Design review of a nanobody against an I78 family peptidase inhibitor

The site on this I78 family peptidase inhibitor from Rhodospirillum rubrum posed a mixed chemical problem. A proline-rich loop lay beside leucine, isoleucine and valine side chains, with serines, a histidine and a glutamine among them. A binder had to cover the hydrophobic surface while leaving partners for any polar groups it buried.

The target sequence, possibly one domain of the protein: PPTVEAESLPIASPTACGAASLEDRVGGPLLPSGTPDPTDGPFLRLSDLPQPHRILVPGAFATEDFRPDRLNVHLDSLGRVARLTCG

The starting nanobody (VHH), 119 residues long: QVQLVESGGGLVQAGGSLRLSCTASGRTSGIVLMAWFRQAPGKEREFLATVFWLTGVTYYMDSVKGRFTISRDKGKNTVYLQMDSLKPEDTAVYYCTAEDSERPYTKYWGQGTQVTVSS

Co-folded model of the target and the binder:
């Protein structure tokens, strides 16, 4: 299927994939399973993300297939969660 | 399935350096990140650093930031841990991990490689 830059993806309501319930984690690192909680601030673990999901990094291209129940986890250049979208 | 094999451990004097390697084989296309953990005798397993596979973006625990560097070579399916300014407290078994977020989510562990830092 065609691809576009991740920033251009069509998106669904943030409740469709669980993004709304995770909004308070934005700004924090995406961590491996089995890691300690950071002493303060938000975080997510890869193992705790709703399925289906995909991880999108700066400058990445992604398919335009639309899945309203798929969580897109957008990371910044420091590996922190920049935003969460459904699509 | 994914198999992870660590290498590069050994005995080193305090202040020295070691580079650990971990090569992934098998069905590796779904790997999102690789990471290093360690476990010292009598202590709980400790996360050290992770690298995201597609871009090389890294995250480190404060305890090792500045001394340890994680990196990867996608062409060799290999992640590295460069450990500098080693201390006796760094003595541990070092484990490589990989996490695959394809359905189903799976975490893989290597067998571990021993690092011993003598004073």

All structures and all shifts in binding described here were computed, and none was checked by experiment. Residues are numbered sequentially along each chain, without an antibody numbering scheme.

In the starting model, the target's Pro32 was surrounded by binder residues Leu33, Phe47, Thr50 and Glu99. CDR2 lay against the target's Leu30, Val57 and Leu75, while CDR3 supplied hydrogen bonds to its Ser33 and His53. Each variant carried one substitution in the nanobody and was compared with the current lead, initially this starting design.

The CDR3 substitution p.Tyr105Asn scored level with the current lead and was not kept. Tyr105 had hydrogen-bonded to the target's Ser33 and packed against its Leu46 and Ser47, whereas the smaller asparagine only grazed the latter two. Binder Lys107 also lost a bond to Ser33, but binder Glu99 gained one, which may have compensated.

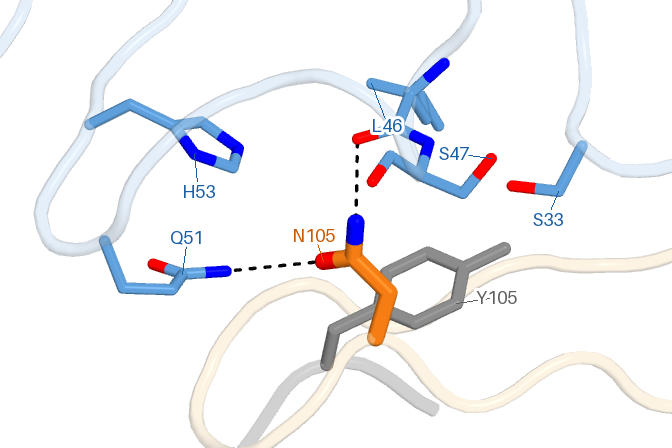
The p.Tyr105Asn site, with the old side chain in gray, the new one in orange and target residues, including Ser33, Leu46 and Ser47, in blue. These views use one predicted model apiece and draw its polar contacts as dashes; the text follows the consensus of the predictions, so the two can differ.

Also in CDR3, p.Glu99Asn was expected to reduce affinity greatly. Glu99 had rested against the target's Pro32 and Leu46 and hydrogen-bonded to the backbone of its Ser33. With the shorter, neutral asparagine, no reliable complex was predicted, so there were no new contacts to inspect. Lost reach or lost charge could have been responsible.

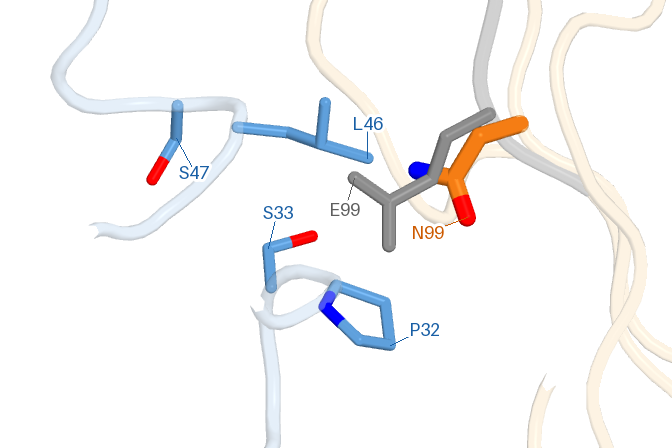
The p.Glu99Asn substitution beside target residues Pro32, Ser33 and Leu46.

With p.Arg103Tyr, predicted affinity was essentially unchanged. Arg103, in CDR3, had sat near the target's Arg67, a potentially repulsive pairing. Tyrosine removed that pairing and packed against target Gln51, and the backbone of binder Tyr105 gained a hydrogen bond to the same glutamine. These apparent gains did not displace the current lead.

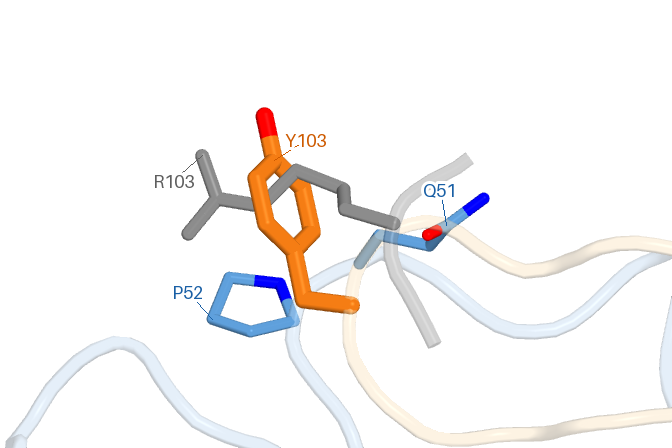
The p.Arg103Tyr substitution with the target's Gln51 and Pro52.

The conservative p.Arg103Lys was likewise neither superior nor inferior by the score. Lysine kept a positive charge near target Arg67, and the backbone of binder Ser101 gained a hydrogen bond to target His53. Since keeping and removing the charge gave similar results, the repulsion probably mattered little.

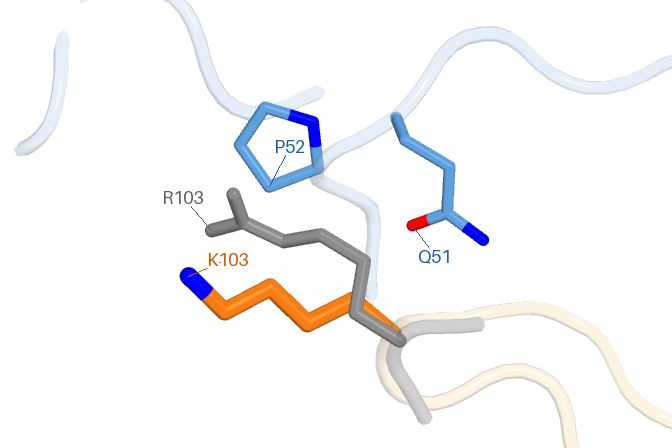
Target residues Gln51 and Pro52 in a close-up of p.Arg103Lys.

The p.Tyr105Arg variant scored about the same as the current lead. Arginine gave up the tyrosine's hydrogen bond to target Ser33, reached the backbone of target Leu46 and Leu49 instead, and still packed against Ser47. Binder Glu99 gained a bond to Ser33, while binder Phe37 and Val57 lost contact with target Gly34 and Leu78, respectively. Position 105 appeared to tolerate quite different polar side chains.

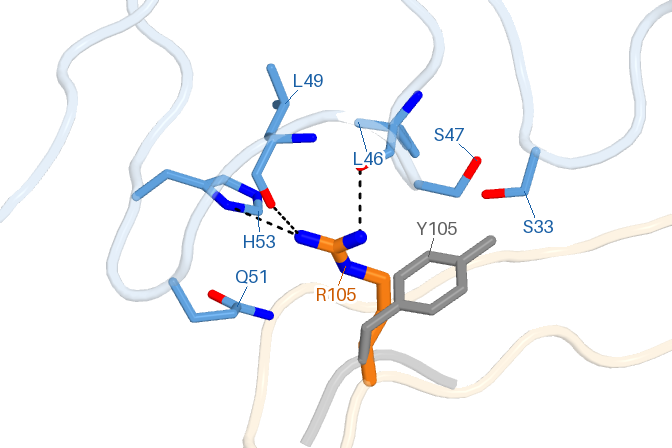
The p.Tyr105Arg substitution among target residues Ser33, Leu46, Ser47 and Leu49.

Removing a CDR3 side chain with p.Ser101Gly was expected to leave affinity much as it was. Serine had packed against and hydrogen-bonded to the target's His53, whereas glycine made a backbone hydrogen bond to its Gln51. One polar contact may simply have replaced another, and the starting design remained the current lead.

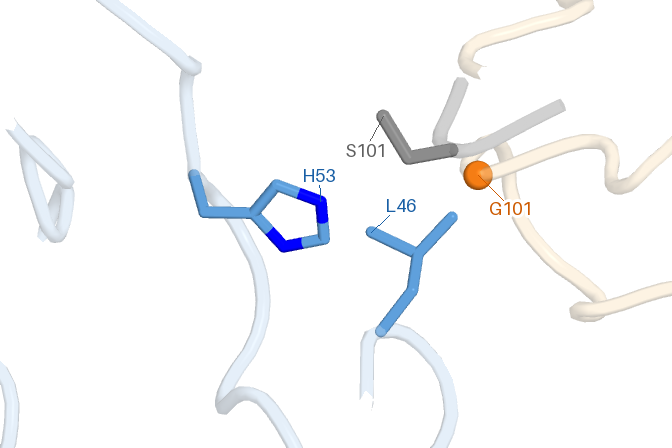
The p.Ser101Gly substitution near the target's Leu46 and His53.

The p.Pro104Gly variant scored above the starting design and became the current lead. Pro104, in CDR3, had made no consistent contact with the target, and glycine only brushed its Gln51. Binder Arg103 no longer sat near target Arg67, but that had also happened in variants that brought no benefit. The contacts therefore did not explain the gain; possibly, exchanging rigid proline for flexible glycine let the loop settle more comfortably.

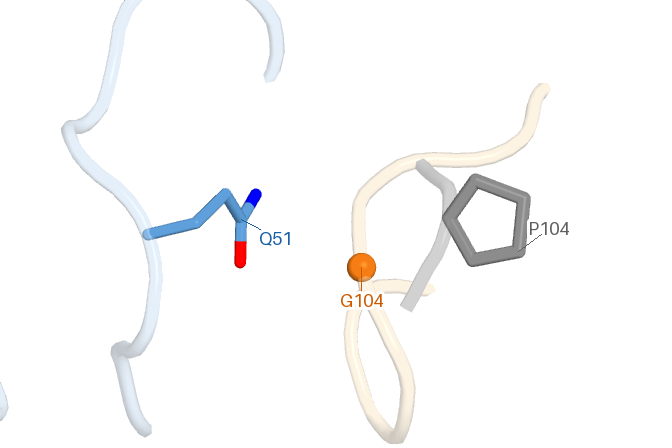
The p.Pro104Gly substitution with target residue Gln51.

On this new background, p.Glu99Gln scored far below the current lead. The glutamate had packed against target Pro32 and bonded to the Ser33 backbone, and with glutamine no dependable binding pose emerged. Glutamine has nearly the same size and reach, so the result pointed to the charged carboxylate, a strong hydrogen-bond acceptor, as the important feature.

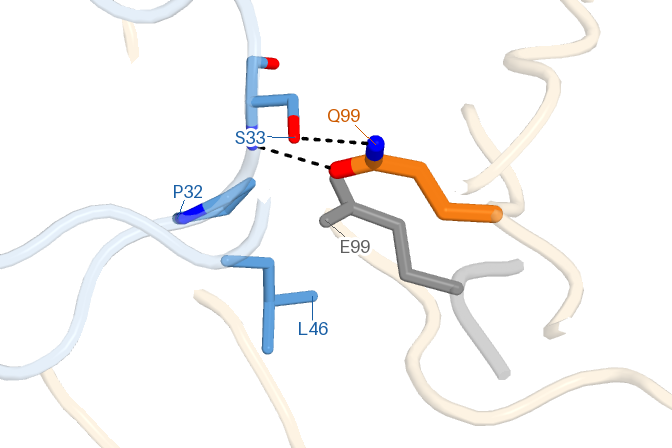
The p.Glu99Gln substitution alongside the target's Pro32, Ser33 and Leu46.

In CDR2, p.Tyr59Asp made no appreciable difference to the score and was set aside. The tyrosine ring had lain against target Leu31, while aspartate, short and charged, found no lasting partner. That hydrophobic contact seemed dispensable.

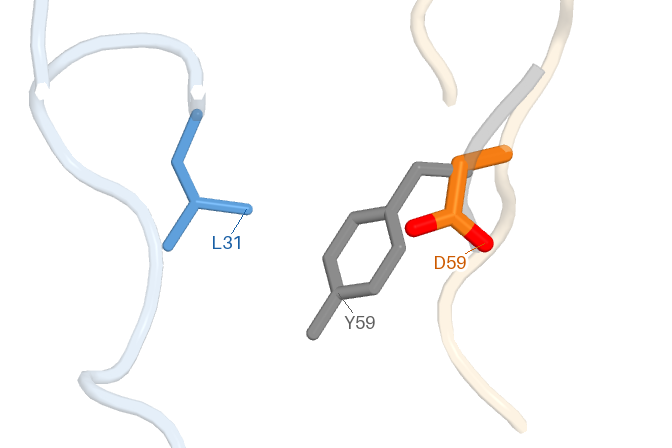
The p.Tyr59Asp substitution and target residue Leu31.

The p.Glu99Ser variant was markedly inferior by the score. The glutamate's contacts with target Pro32 and the Ser33 backbone again gave way to a complex that could not be modelled with confidence. A small hydroxyl group, with neither the reach nor the charge, was apparently no substitute.

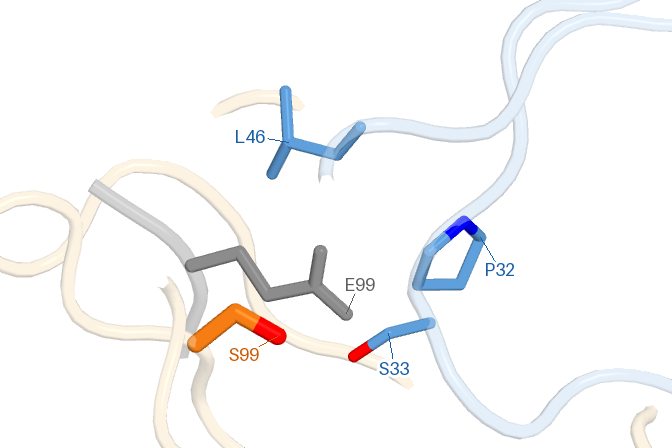
Target residues Pro32, Ser33 and Leu46 around p.Glu99Ser.

The CDR2 substitution p.Thr55Leu was expected to enhance affinity, and it joined Gly104 in the current lead. Both threonine and leucine packed against the target's Val57, but leucine offered a larger, wholly nonpolar surface. Binder Phe52 also gained contacts with target Ile55 and Val57, and binder Leu33 with target Leu31. The gain plausibly came from closer packing across this hydrophobic patch.

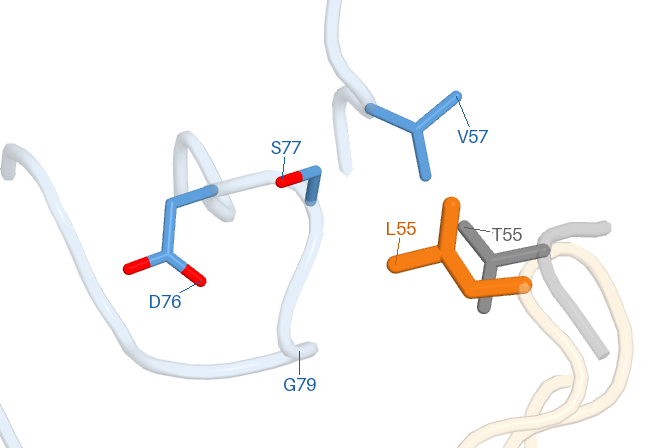
The p.Thr55Leu substitution with the target's Val57, Asp76, Ser77 and Gly79.

Nearby in CDR2, p.Phe52Leu was superior by the score and was carried forward with both earlier substitutions. Phenylalanine had touched target Leu30, Ile55, Val57 and Leu75, of which leucine retained only Leu75. However, binder Leu33 now reached target Leu30, and binder Glu99 added a hydrogen bond to target Ser33. The smaller side chain may have let its neighbours seat better, outweighing the contacts it gave up.

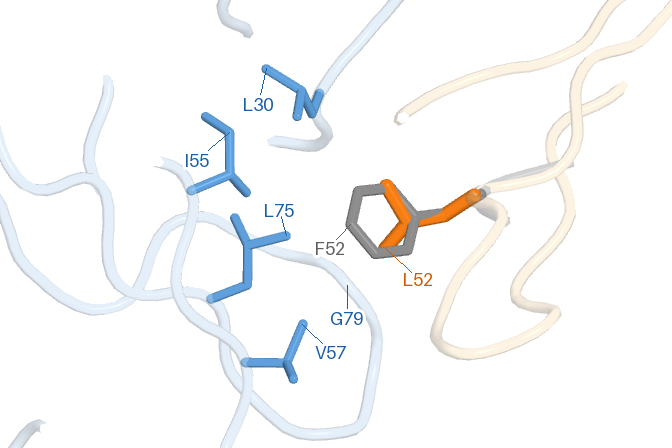
The p.Phe52Leu substitution among target residues Leu30, Ile55, Val57 and Leu75.

In CDR1, p.Ala35Tyr was expected to reduce affinity sharply. Alanine had only just reached target Pro32, and tyrosine packed against it. Meanwhile, binder Leu33, Phe37 and Phe47 lost their respective contacts with target Leu30, Gly34 and Pro36. The bulky ring probably took up room that the target loop needed, gaining one contact at the expense of the surrounding fit.

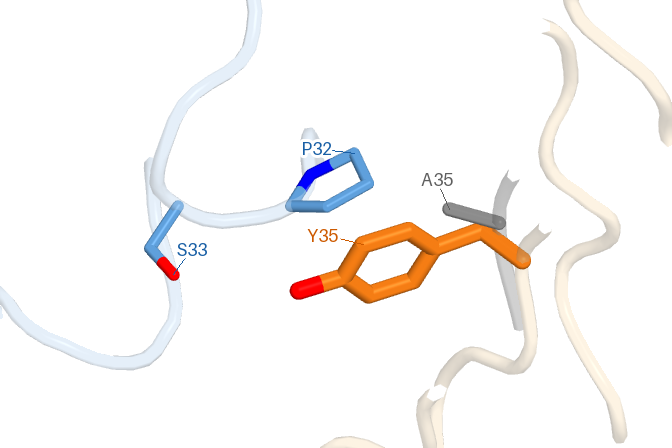
The p.Ala35Tyr substitution beside the target's Pro32 and Ser33.

The p.Glu99Val variant fell far below the current lead in score. By this stage Glu99 packed against target Pro32 and bonded to both the backbone and the side chain of Ser33. Valine's side chain could make neither bond, and no credible pose was obtained, consistent with a need for the carboxylate.

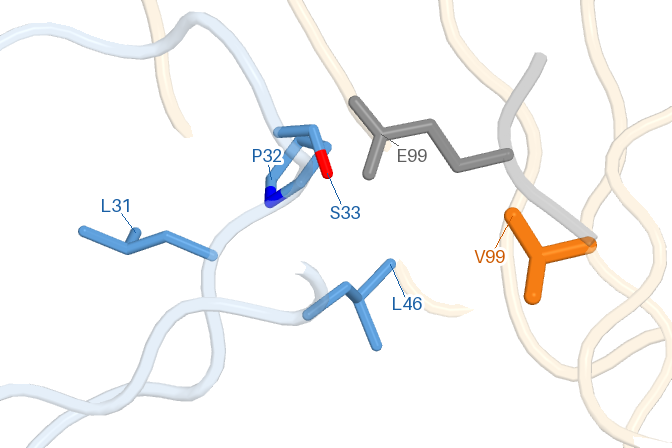
The p.Glu99Val substitution with target residues Leu31, Pro32, Ser33 and Leu46.

For p.Ser101Asn, expected affinity stayed about the same, and serine was retained. Asparagine preserved the packing and hydrogen bond with target His53, although both it and binder Leu33 lost touch with target Leu46. As with glycine, the position appeared forgiving.

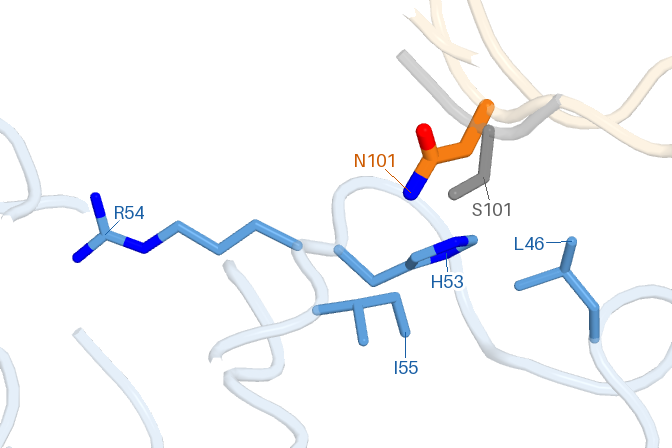
The p.Ser101Asn substitution near the target's Leu46, His53 and Ile55.

The p.Leu55Ile variant scored on a par with the current lead, which kept its leucine. Isoleucine maintained the contact with target Val57 but lacked leucine's contact with Ser77. Together with the threonine comparison, this suggested that nonpolar bulk mattered more here than the exact branching.

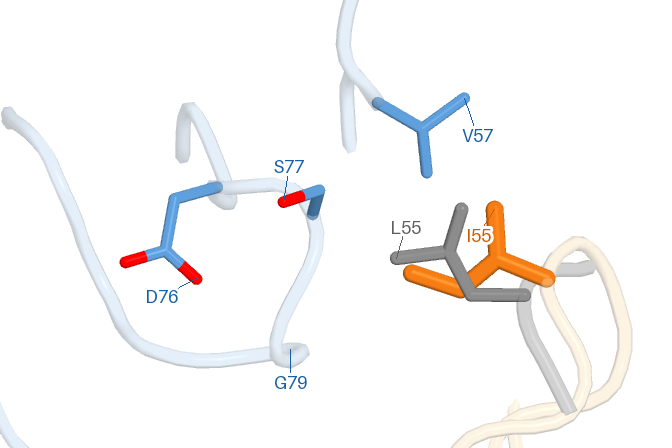
The p.Leu55Ile substitution with target residues Val57 and Ser77.

The best design overall combined p.Pro104Gly, p.Thr55Leu and p.Phe52Leu. It scored far above the starting nanobody, and its interface was predicted with confidence.

Its sequence: QVQLVESGGGLVQAGGSLRLSCTASGRTSGIVLMAWFRQAPGKEREFLATVLWLLGVTYYMDSVKGRFTISRDKGKNTVYLQMDSLKPEDTAVYYCTAEDSERGYTKYWGQGTQVTVSS

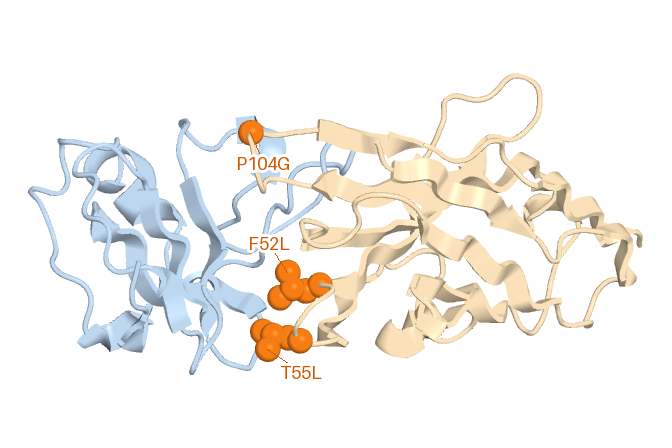
The whole final complex, with the target in pale blue, the binder in pale orange and the side chains that differ from the start as orange spheres.

Taken together, the predictions favored a binder that cradled the target loop around Pro32 and Ser33. Glutamate at binder position 99 was the clearest requirement, since asparagine, glutamine, serine and valine all scored far lower. Binder Leu33, Phe37, Phe47 and Thr50 lined this loop in the model, though they were never varied. Among them, position 35 was best left small, as a tyrosine there appeared to crowd the site.

On the hydrophobic patch around target Val57 and Leu75, the predictions favored aliphatic side chains: leucine over phenylalanine at binder position 52, and leucine or isoleucine at 55. In CDR3 they preferred glycine to proline at 104, while positions 101, 103 and 105, like 59 in CDR2, tolerated the replacements tried without benefit. The changes to avoid were removing the carboxylate at 99 and adding bulk against target Pro32.